# Mutations in a minibinder against a carboxymuconolactone decarboxylase-like protein

The target, a carboxymuconolactone decarboxylase-like domain-containing protein, has the sequence: MSGTHDPHFPDHTIDSAPPAARRTMEAMARKQGGRVPSAVARLATSPETLGGFLQASAAFESSTLDPLSREVVVMTMATRNACHICVEMHTARLVALDAAPELVTALRTPGEQPLADERLEGVRRFTLTALETAGAVGDEALQDFLSLGYTARNALEVVLGIGAYTMSTLANRMTGAPVDAVPV

The starting design is a 69-residue minibinder: SEELIKKYQFSPEEQYLQLYYLLKNIPSEEEVQKAIKVFKKLALEYGATEEQFEKKLNTILYLPEEAAK

The predicted pose of the binder on its target:
């Protein structure tokens, strides 16, 4: 049984979740040694939202955008939407990818100074432009992105990442999902 | 405890997440060293070298405490 309980978005168990979420939660638990992360458990309040996010995030993770660029997109979304749990979860993913500590720090605390890596700054800026313009990025922004070695396919994969991580960052903030941690 | 961490069967990525949060929330040096020892043992069991673990640990220790809510 989970600890803290939100009155509207409980930490569902496989047994308490709406039946339509159960298969997804069982699959997640099998991958996690019997555990369903609190963010997933709360998102299971809507099996449709849970399924939609998992499908979109899986597509993004298998996309042609390289792993480090994908994490830049996600951290950009997480900090823009002030999703604390998302920032911390993806900090750990960046550590697992052996990202430079300076890059991780810069992504966690975005400021006016660009990232040191020009290509990663390019995907960060393109992500923000797509959000700010609602997709009307303009020829100059698109050409700048492409000139850094990204493809038009990558440009749409940024959109995919934006969609997936809009769902999760907004949902995690709304549900108050905590970072899963074992007691000390 | 090592037993609780093993019950969760964390993947290598999840193990570094757990270590990161414990280090940010642990008030005593003794408890910090216990946590590092447990997670080092687990990382080595998953096939990491000591050098790989120490590199990731140093990255975690370098990061500033979360400043934003």
């Amino acid at each position: 049984m989970s600890g803290t309980h939100d009155p509207h978005f409980p930490d569902h168990t496989i047994d308490s979740a709406p039946p339509a979420a159960r298969r997804t939660m069982e699959a997640m638990a099998r991958k996690q040694g019997g555990r369903v992360p609190s963010a997933v458990a709360r998102l299971a309040t809507s099996p449709e939202t849970l399924g939609g996010f998992l499908q979109a995030s899986a597509a993004f993770e298998s996309s042609t955008l390289d792993p480090l660029s994908r994490e830049v997109v996600v951290m950009t979304m997480a900090t823009r939407n002030a999703c604390h749990i998302c920032v911390e979860m993806h900090t750990a993913r960046l550590v697992a990818l052996d990202a430079a500590p300076e890059l991780v720090t810069a992504l966690r605390t975005p400021g006016e100074q660009p990232l040191a890596d020009e290509r990663l700054e390019g995907v960060r800026r393109f992500t923000l432009t797509a959000l700010e313009t609602a997709g009307a990025v303009g020829d100059e922004a698109l050409q700048d992105f492409l000139s850094l070695g990204y493809t038009a396919r990558n440009a749409l994969e940024v959109v995919l990442g934006i969609g997936a991580y809009t769902m999760s960052t907004l949902a995690n903030r709304m549900t108050g999902a905590p970072v899963d941690a074992v007691p000390v | 405890s090592e037993e609780l961490i093993k019950k969760y069967q964390f993947s290598p990525e999840e193990q570094y997440l757990q270590l990161y949060y414990l280090l940010k929330n642990i008030p005593s040096e003794e408890e910090v060293q216990k946590a590092i020892k447990v997670f080092k043992k687990l990382a080595l069991e998953y096939g990491a070298t000591e050098e790989q673990f120490e590199k990731k640990l140093n990255t975690i220790l370098y990061l500033p405490e979360e400043a934003a809510k």

The site comprises helical target residues around R30–Q32, E88–A96 and P101–R108, with loop segments that include G33, R35, D98 and V179–V184. It mixes charged and nonpolar side chains. All structures and binding effects described here are computed predictions, not experimental measurements.

Each mutant is built on and compared with the reference, the best design so far. This is initially the starting design, which the model cannot place reliably on the target. Residues belong to the binder unless assigned to the target.

## E13->V

Mutating E13 to valine is predicted to diminish binding. Helix 2 exchanges an acid for a β-branched side chain, which generally suits helices less well. Neither design has a dependable pose, so contacts cannot explain the loss.

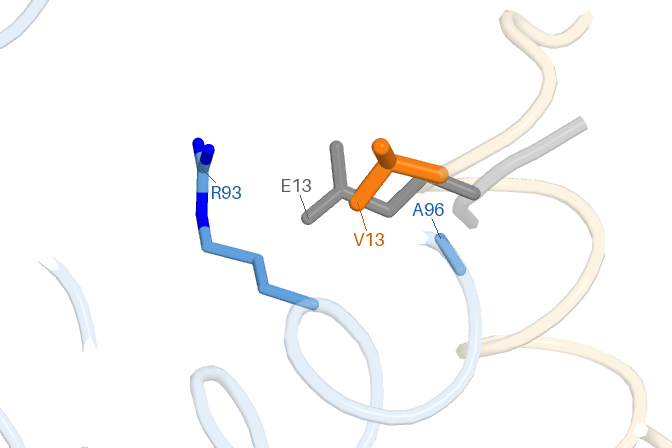
E13->V near target R93 and A96, with the old side chain gray, the new one orange and target residues blue. Each close-up shows one of several predicted models, with close polar atoms joined by dashes; only those that persist from model to model count as bonds in the text.

## E14->Y + L63->V + E66->S

This mutant ranks about level with the reference and is not kept. It removes acids from helices 2 and 4 and shortens the side chain at 63, but its placement remains uncertain.

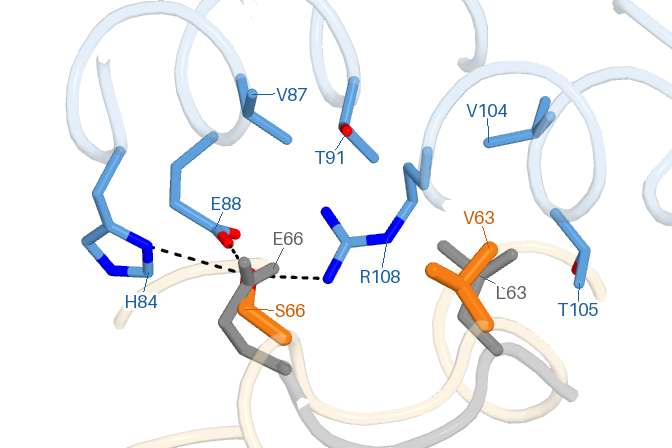
L63->V and E66->S near target V104, T105 and R108.

## L63->I + K69->F

The predicted effect of this pair is negative. Helix 4 gains a β-branched residue and the terminal lysine becomes aromatic. Without a reliable pose, the cause is unclear.

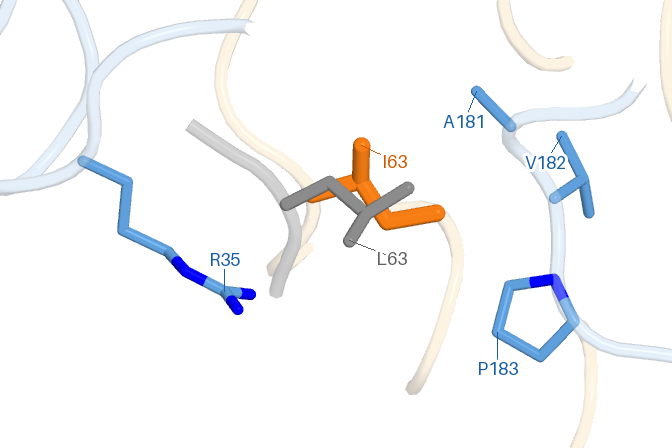
L63->I, with the old binder overlaid on the new pose, near target R35 and A181–P183.

## F10->N

Asparagine at position 10 is expected to reduce affinity. A small amide replaces an aromatic ring in the loop before helix 2, and there is still no trustworthy interface to interpret.

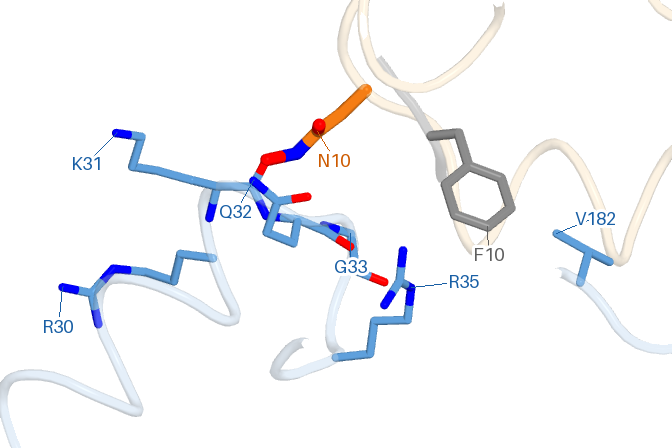
F10->N near target R30–G33, R35 and V182.

## Q18->M + L63->V

Together these mutations rank worse. Helix 2 loses a hydrogen-bonding amide and helix 4 some bulk, but the unresolved pose cannot show which matters.

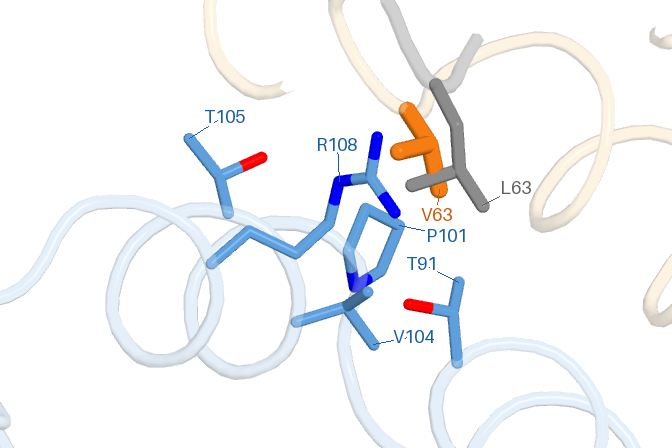
L63->V near target P101, V104 and R108.

## L63->I + E66->D

Predicted binding is essentially unchanged, and the starting design remains the reference. Contacts do emerge along helix 4: I63 rests against target V104 and R108, and D66 grazes that arginine.

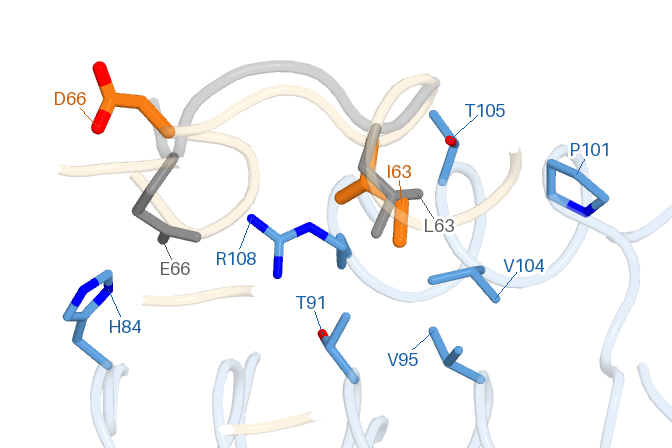
L63->I and E66->D near target V104, T105 and R108.

## K56->R

Arginine at position 56 is predicted to boost binding, and this mutant becomes the reference. Where the lysine had no reliable placement, R56 in helix 4 lies against target V95 and A96, hydrogen-bonds to the A96 backbone and forms a salt bridge with target D98. Its guanidinium group can engage several acceptors at once, which probably helps fix the pose.

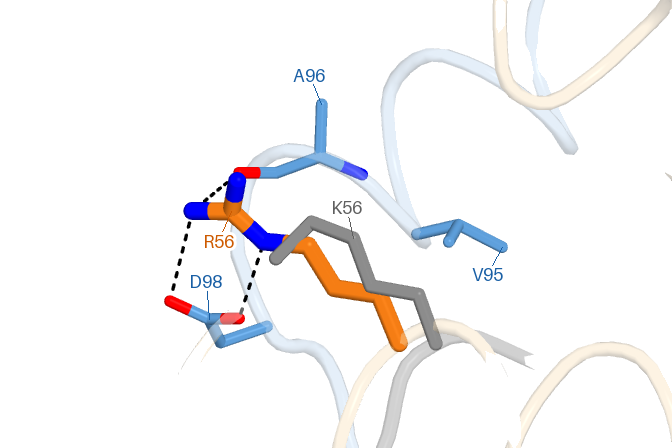
K56->R near target V95, A96 and D98.

## I5->R + V38->K + I60->T

This combination ranks far worse, and the binder loses its defined position. Previously, I60 in helix 4 covered target V95, I5 in helix 1 brushed target V182, and V38 in helix 3 made no lasting contact. Each mutation makes a nonpolar position more polar, so either the interface or the fold could be suffering.

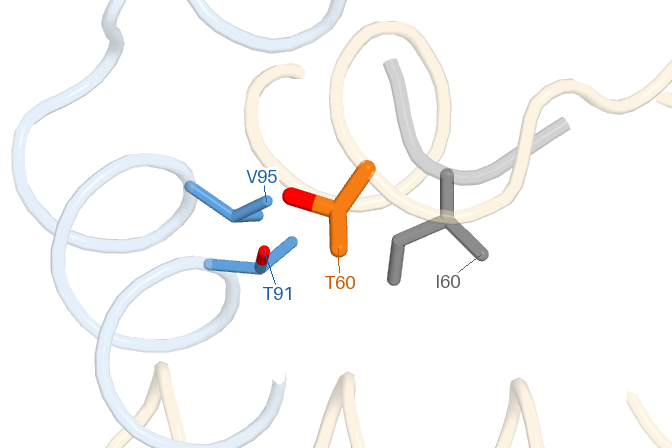
I60->T, with the mutant overlaid on the earlier pose, near target T91 and V95.

## L4->E + P64->V + A68->K

These mutations are expected to enhance affinity and are carried forward. L4 in helix 1 had touched target V182, and P64 in helix 4 target T105, yet none of the new side chains holds a contact. Elsewhere, Q9 gains a hydrogen bond to the backbone of target G33. The benefit may be indirect, perhaps from removing a helical proline or an exposed leucine.

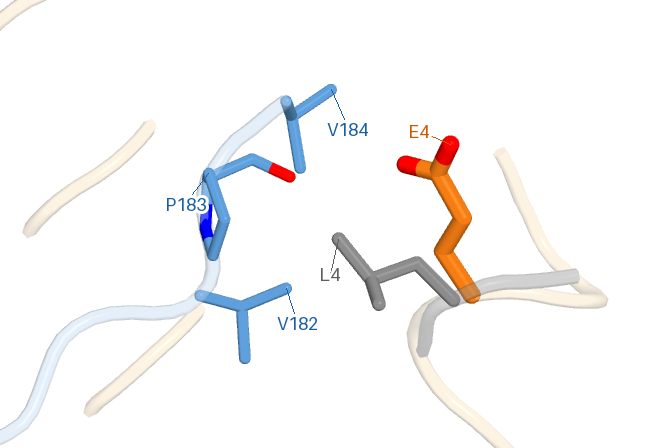
L4->E near target V182, P183 and V184.

## E14->Q

The predicted effect of E14->Q is neutral, and the reference stays. A salt bridge from helix 2 to target R35 gives way to a light touch on target Q32. Q9 loses target G33, while Y21 gains target A181. The salt bridge appears dispensable.

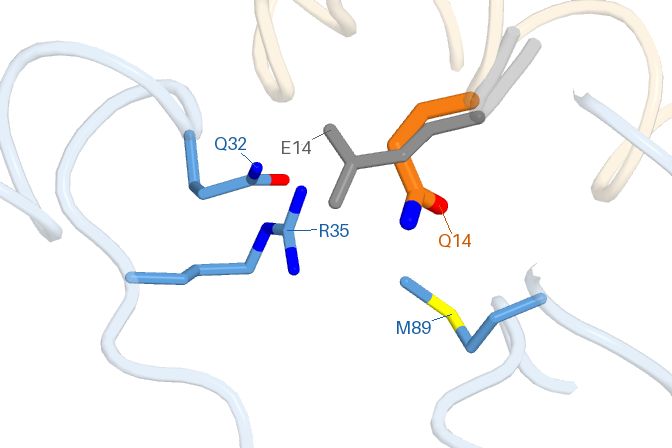
E14->Q near target Q32, R35 and M89.

## K55->R + R56->I

This pair is predicted to diminish binding sharply, and no dependable pose survives. K55 in helix 4 had lain against target D98 and hydrogen-bonded to its backbone, while R56 engaged target V95, A96 and D98. Isoleucine can supply neither the hydrogen bond nor the salt bridge of R56, a likely cause, although K55->R may contribute.

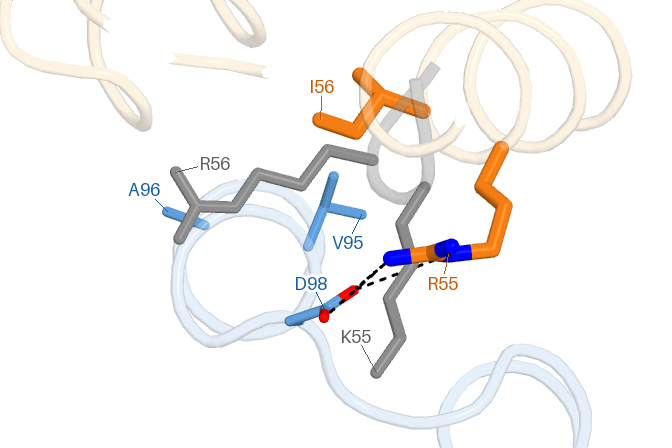
R56->I and K55->R near target V95, A96 and D98.

## K7->Q + Y62->W + L63->W

The mutant ranks much worse, and its pose shifts. Position 7 gives up a faint contact with target G33, and position 62 leaves target P101. W63 spreads over target V95, P101 and V104, where leucine met only V104. Helix 2 gains contacts, but Y8 loses target R35 and V182. The larger rings may be displacing the binder.

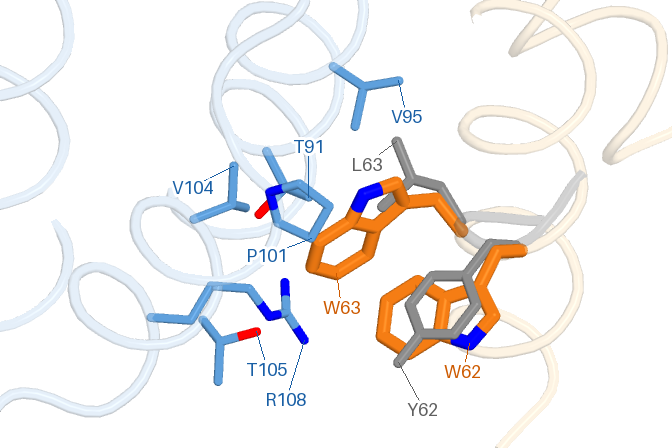
L63->W and Y62->W, with the old binder overlaid on the new pose, near target V95, P101 and V104.

## Q9->A + V38->I

The predicted effect is positive, giving a new reference. Alanine in the loop forfeits the hydrogen bond to target G33, and residue 38 stays off the interface. Y8 gains target A181 and P183, F10 trades target R35 and V182 for Q32, and E14 loses its salt bridge. Loop rearrangement or a better-filled binder interior could be responsible.

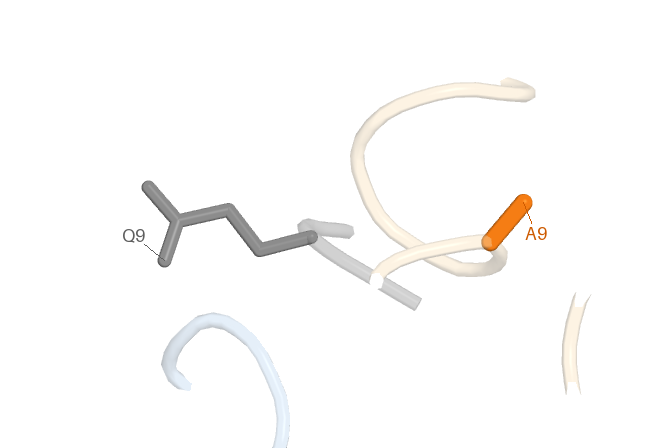
Q9->A, with the old binder overlaid on the new pose and no target residue close enough to draw.

## Y16->M + L17->K

These helix 2 mutations are expected to reduce affinity. M16 retains the tyrosine's contacts with target V95 and A96. K17 keeps target A92 and V179, loses E88 and hydrogen-bonds to the D180 backbone, while E13 gains a salt bridge with target R93. The new polar bonds may not repay the cost of placing a charge against nonpolar residues, though losing the ring at 16 could also matter.

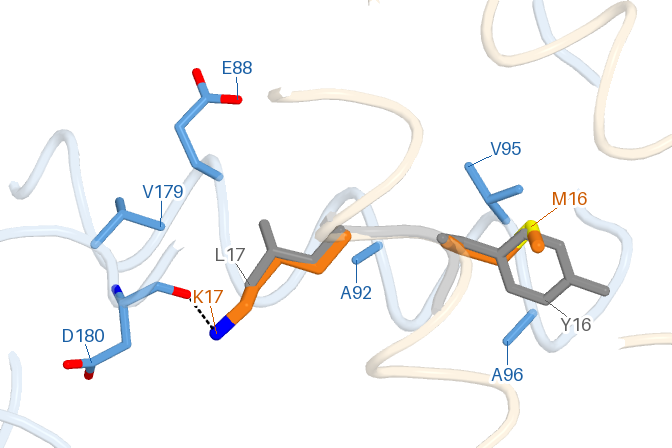
L17->K and Y16->M near target A92, V95, A96, V179 and D180.

## F10->K + E14->Q + Y20->L

This mutant ranks better and is adopted. K10 keeps the phenylalanine's contacts with target Q32 and G33 but not K31, and residue 14 now grazes target Q32 and D180. In helix 2, Y20's hydrogen bond to target R108 yields to light leucine contacts with target E88 and T91. E13 pairs with target R93, L17 reaches target M89, and Y21 moves from target E88 and V179 to V184. Helix 2 may sit better, but no individual mutation can be credited.

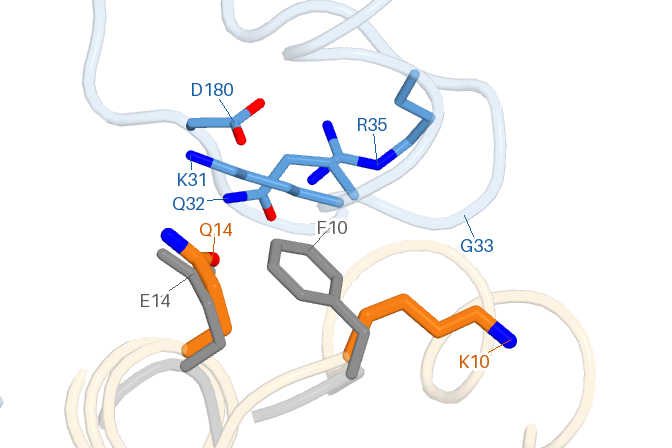
F10->K and E14->Q near target K31–G33, R35 and D180.

## L63->W

Alone, L63->W has a strongly negative predicted effect. The side chain leaves target V104 for T105, R108 and T109, and R56 no longer rests against target A96. As the earlier tryptophan mutant suggested, an indole seems too bulky to let helix 4 settle here.

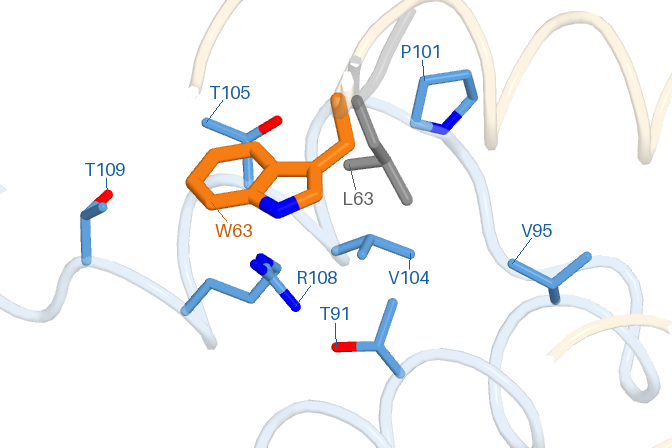
L63->W near target V104, T105, R108 and T109.

## K24->A + L63->V

This pair is predicted to boost binding and becomes the reference. K24 in helix 2 had formed a salt bridge with target E88 but sat near the like charge of target R108; alanine removes both interactions. V63 keeps target V104 and adds R108, and E66 gains target T105. Relieved repulsion and a closer fit are both plausible, although L63->V brought no gain in earlier combinations that lacked a defined pose.

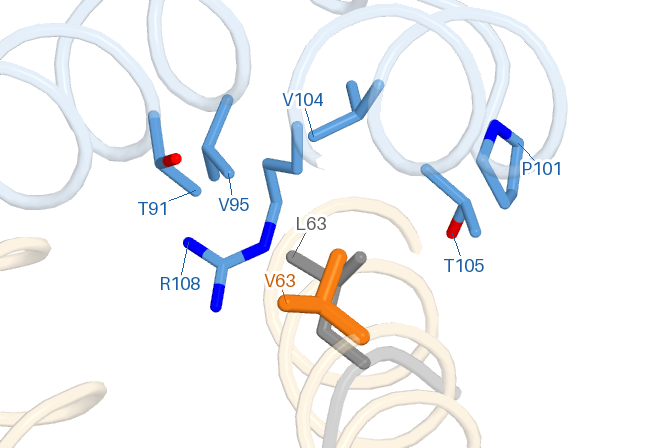
L63->V near target V104, T105 and R108.

## K55->F

Phenylalanine at position 55 is expected to reduce affinity greatly. The lysine only skimmed target D98, whereas the ring finds no stable partner and the binder adopts a different pose. So slight a contact hardly explains the loss; an exposed aromatic group may favor another arrangement.

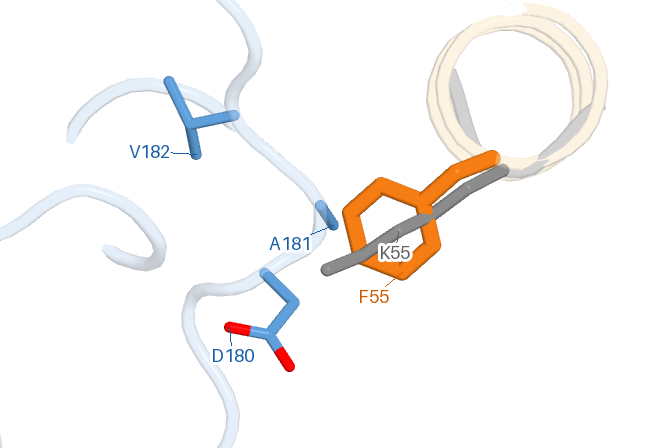
K55->F, with the old binder overlaid on the new pose, near target D180, A181 and V182.

## The resulting design

The best design overall is the K24->A + L63->V mutant, which ranks far better than the start and has a confidently predicted interface. It also carries K56->R, L4->E + P64->V + A68->K, Q9->A + V38->I and F10->K + E14->Q + Y20->L.

Its sequence is: SEEEIKKYAKSPEQQYLQLLYLLANIPSEEEVQKAIKIFKKLALEYGATEEQFEKRLNTILYVVEEAKK

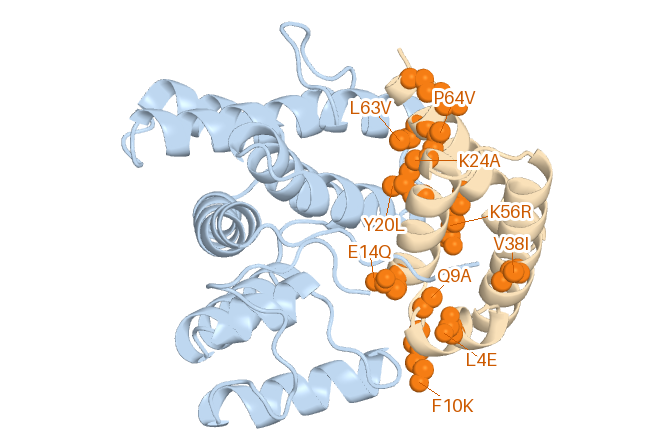
The final complex, with the target pale blue, the binder pale orange and side chains that differ from the start as orange spheres.

## What the target asks of a binder

The predictions favor an interface carried by helices 2 and 4. The clearest preference is arginine at 56, engaging target V95, A96 and D98. Nearby, the favored design sets I60 against target V95, T59 and Y62 against P101, and a compact aliphatic residue at 63 against V104 and R108.

Along helix 2, Y16, L17 and L20 provide hydrophobic bulk over the target's E88–A96 helix, and E13 meets target R93. The target's V179–V184 tail receives Y8, Y21 and L22, plus backbone hydrogen bonds from Q18, although most of these positions were never varied alone.

The predictions disfavor tryptophan at 63 and phenylalanine at 55. From combined mutations only, they also caution against isoleucine at 56, a polar residue at 60 and lysine at 17. Salt bridges from positions 14 and 24 appear expendable.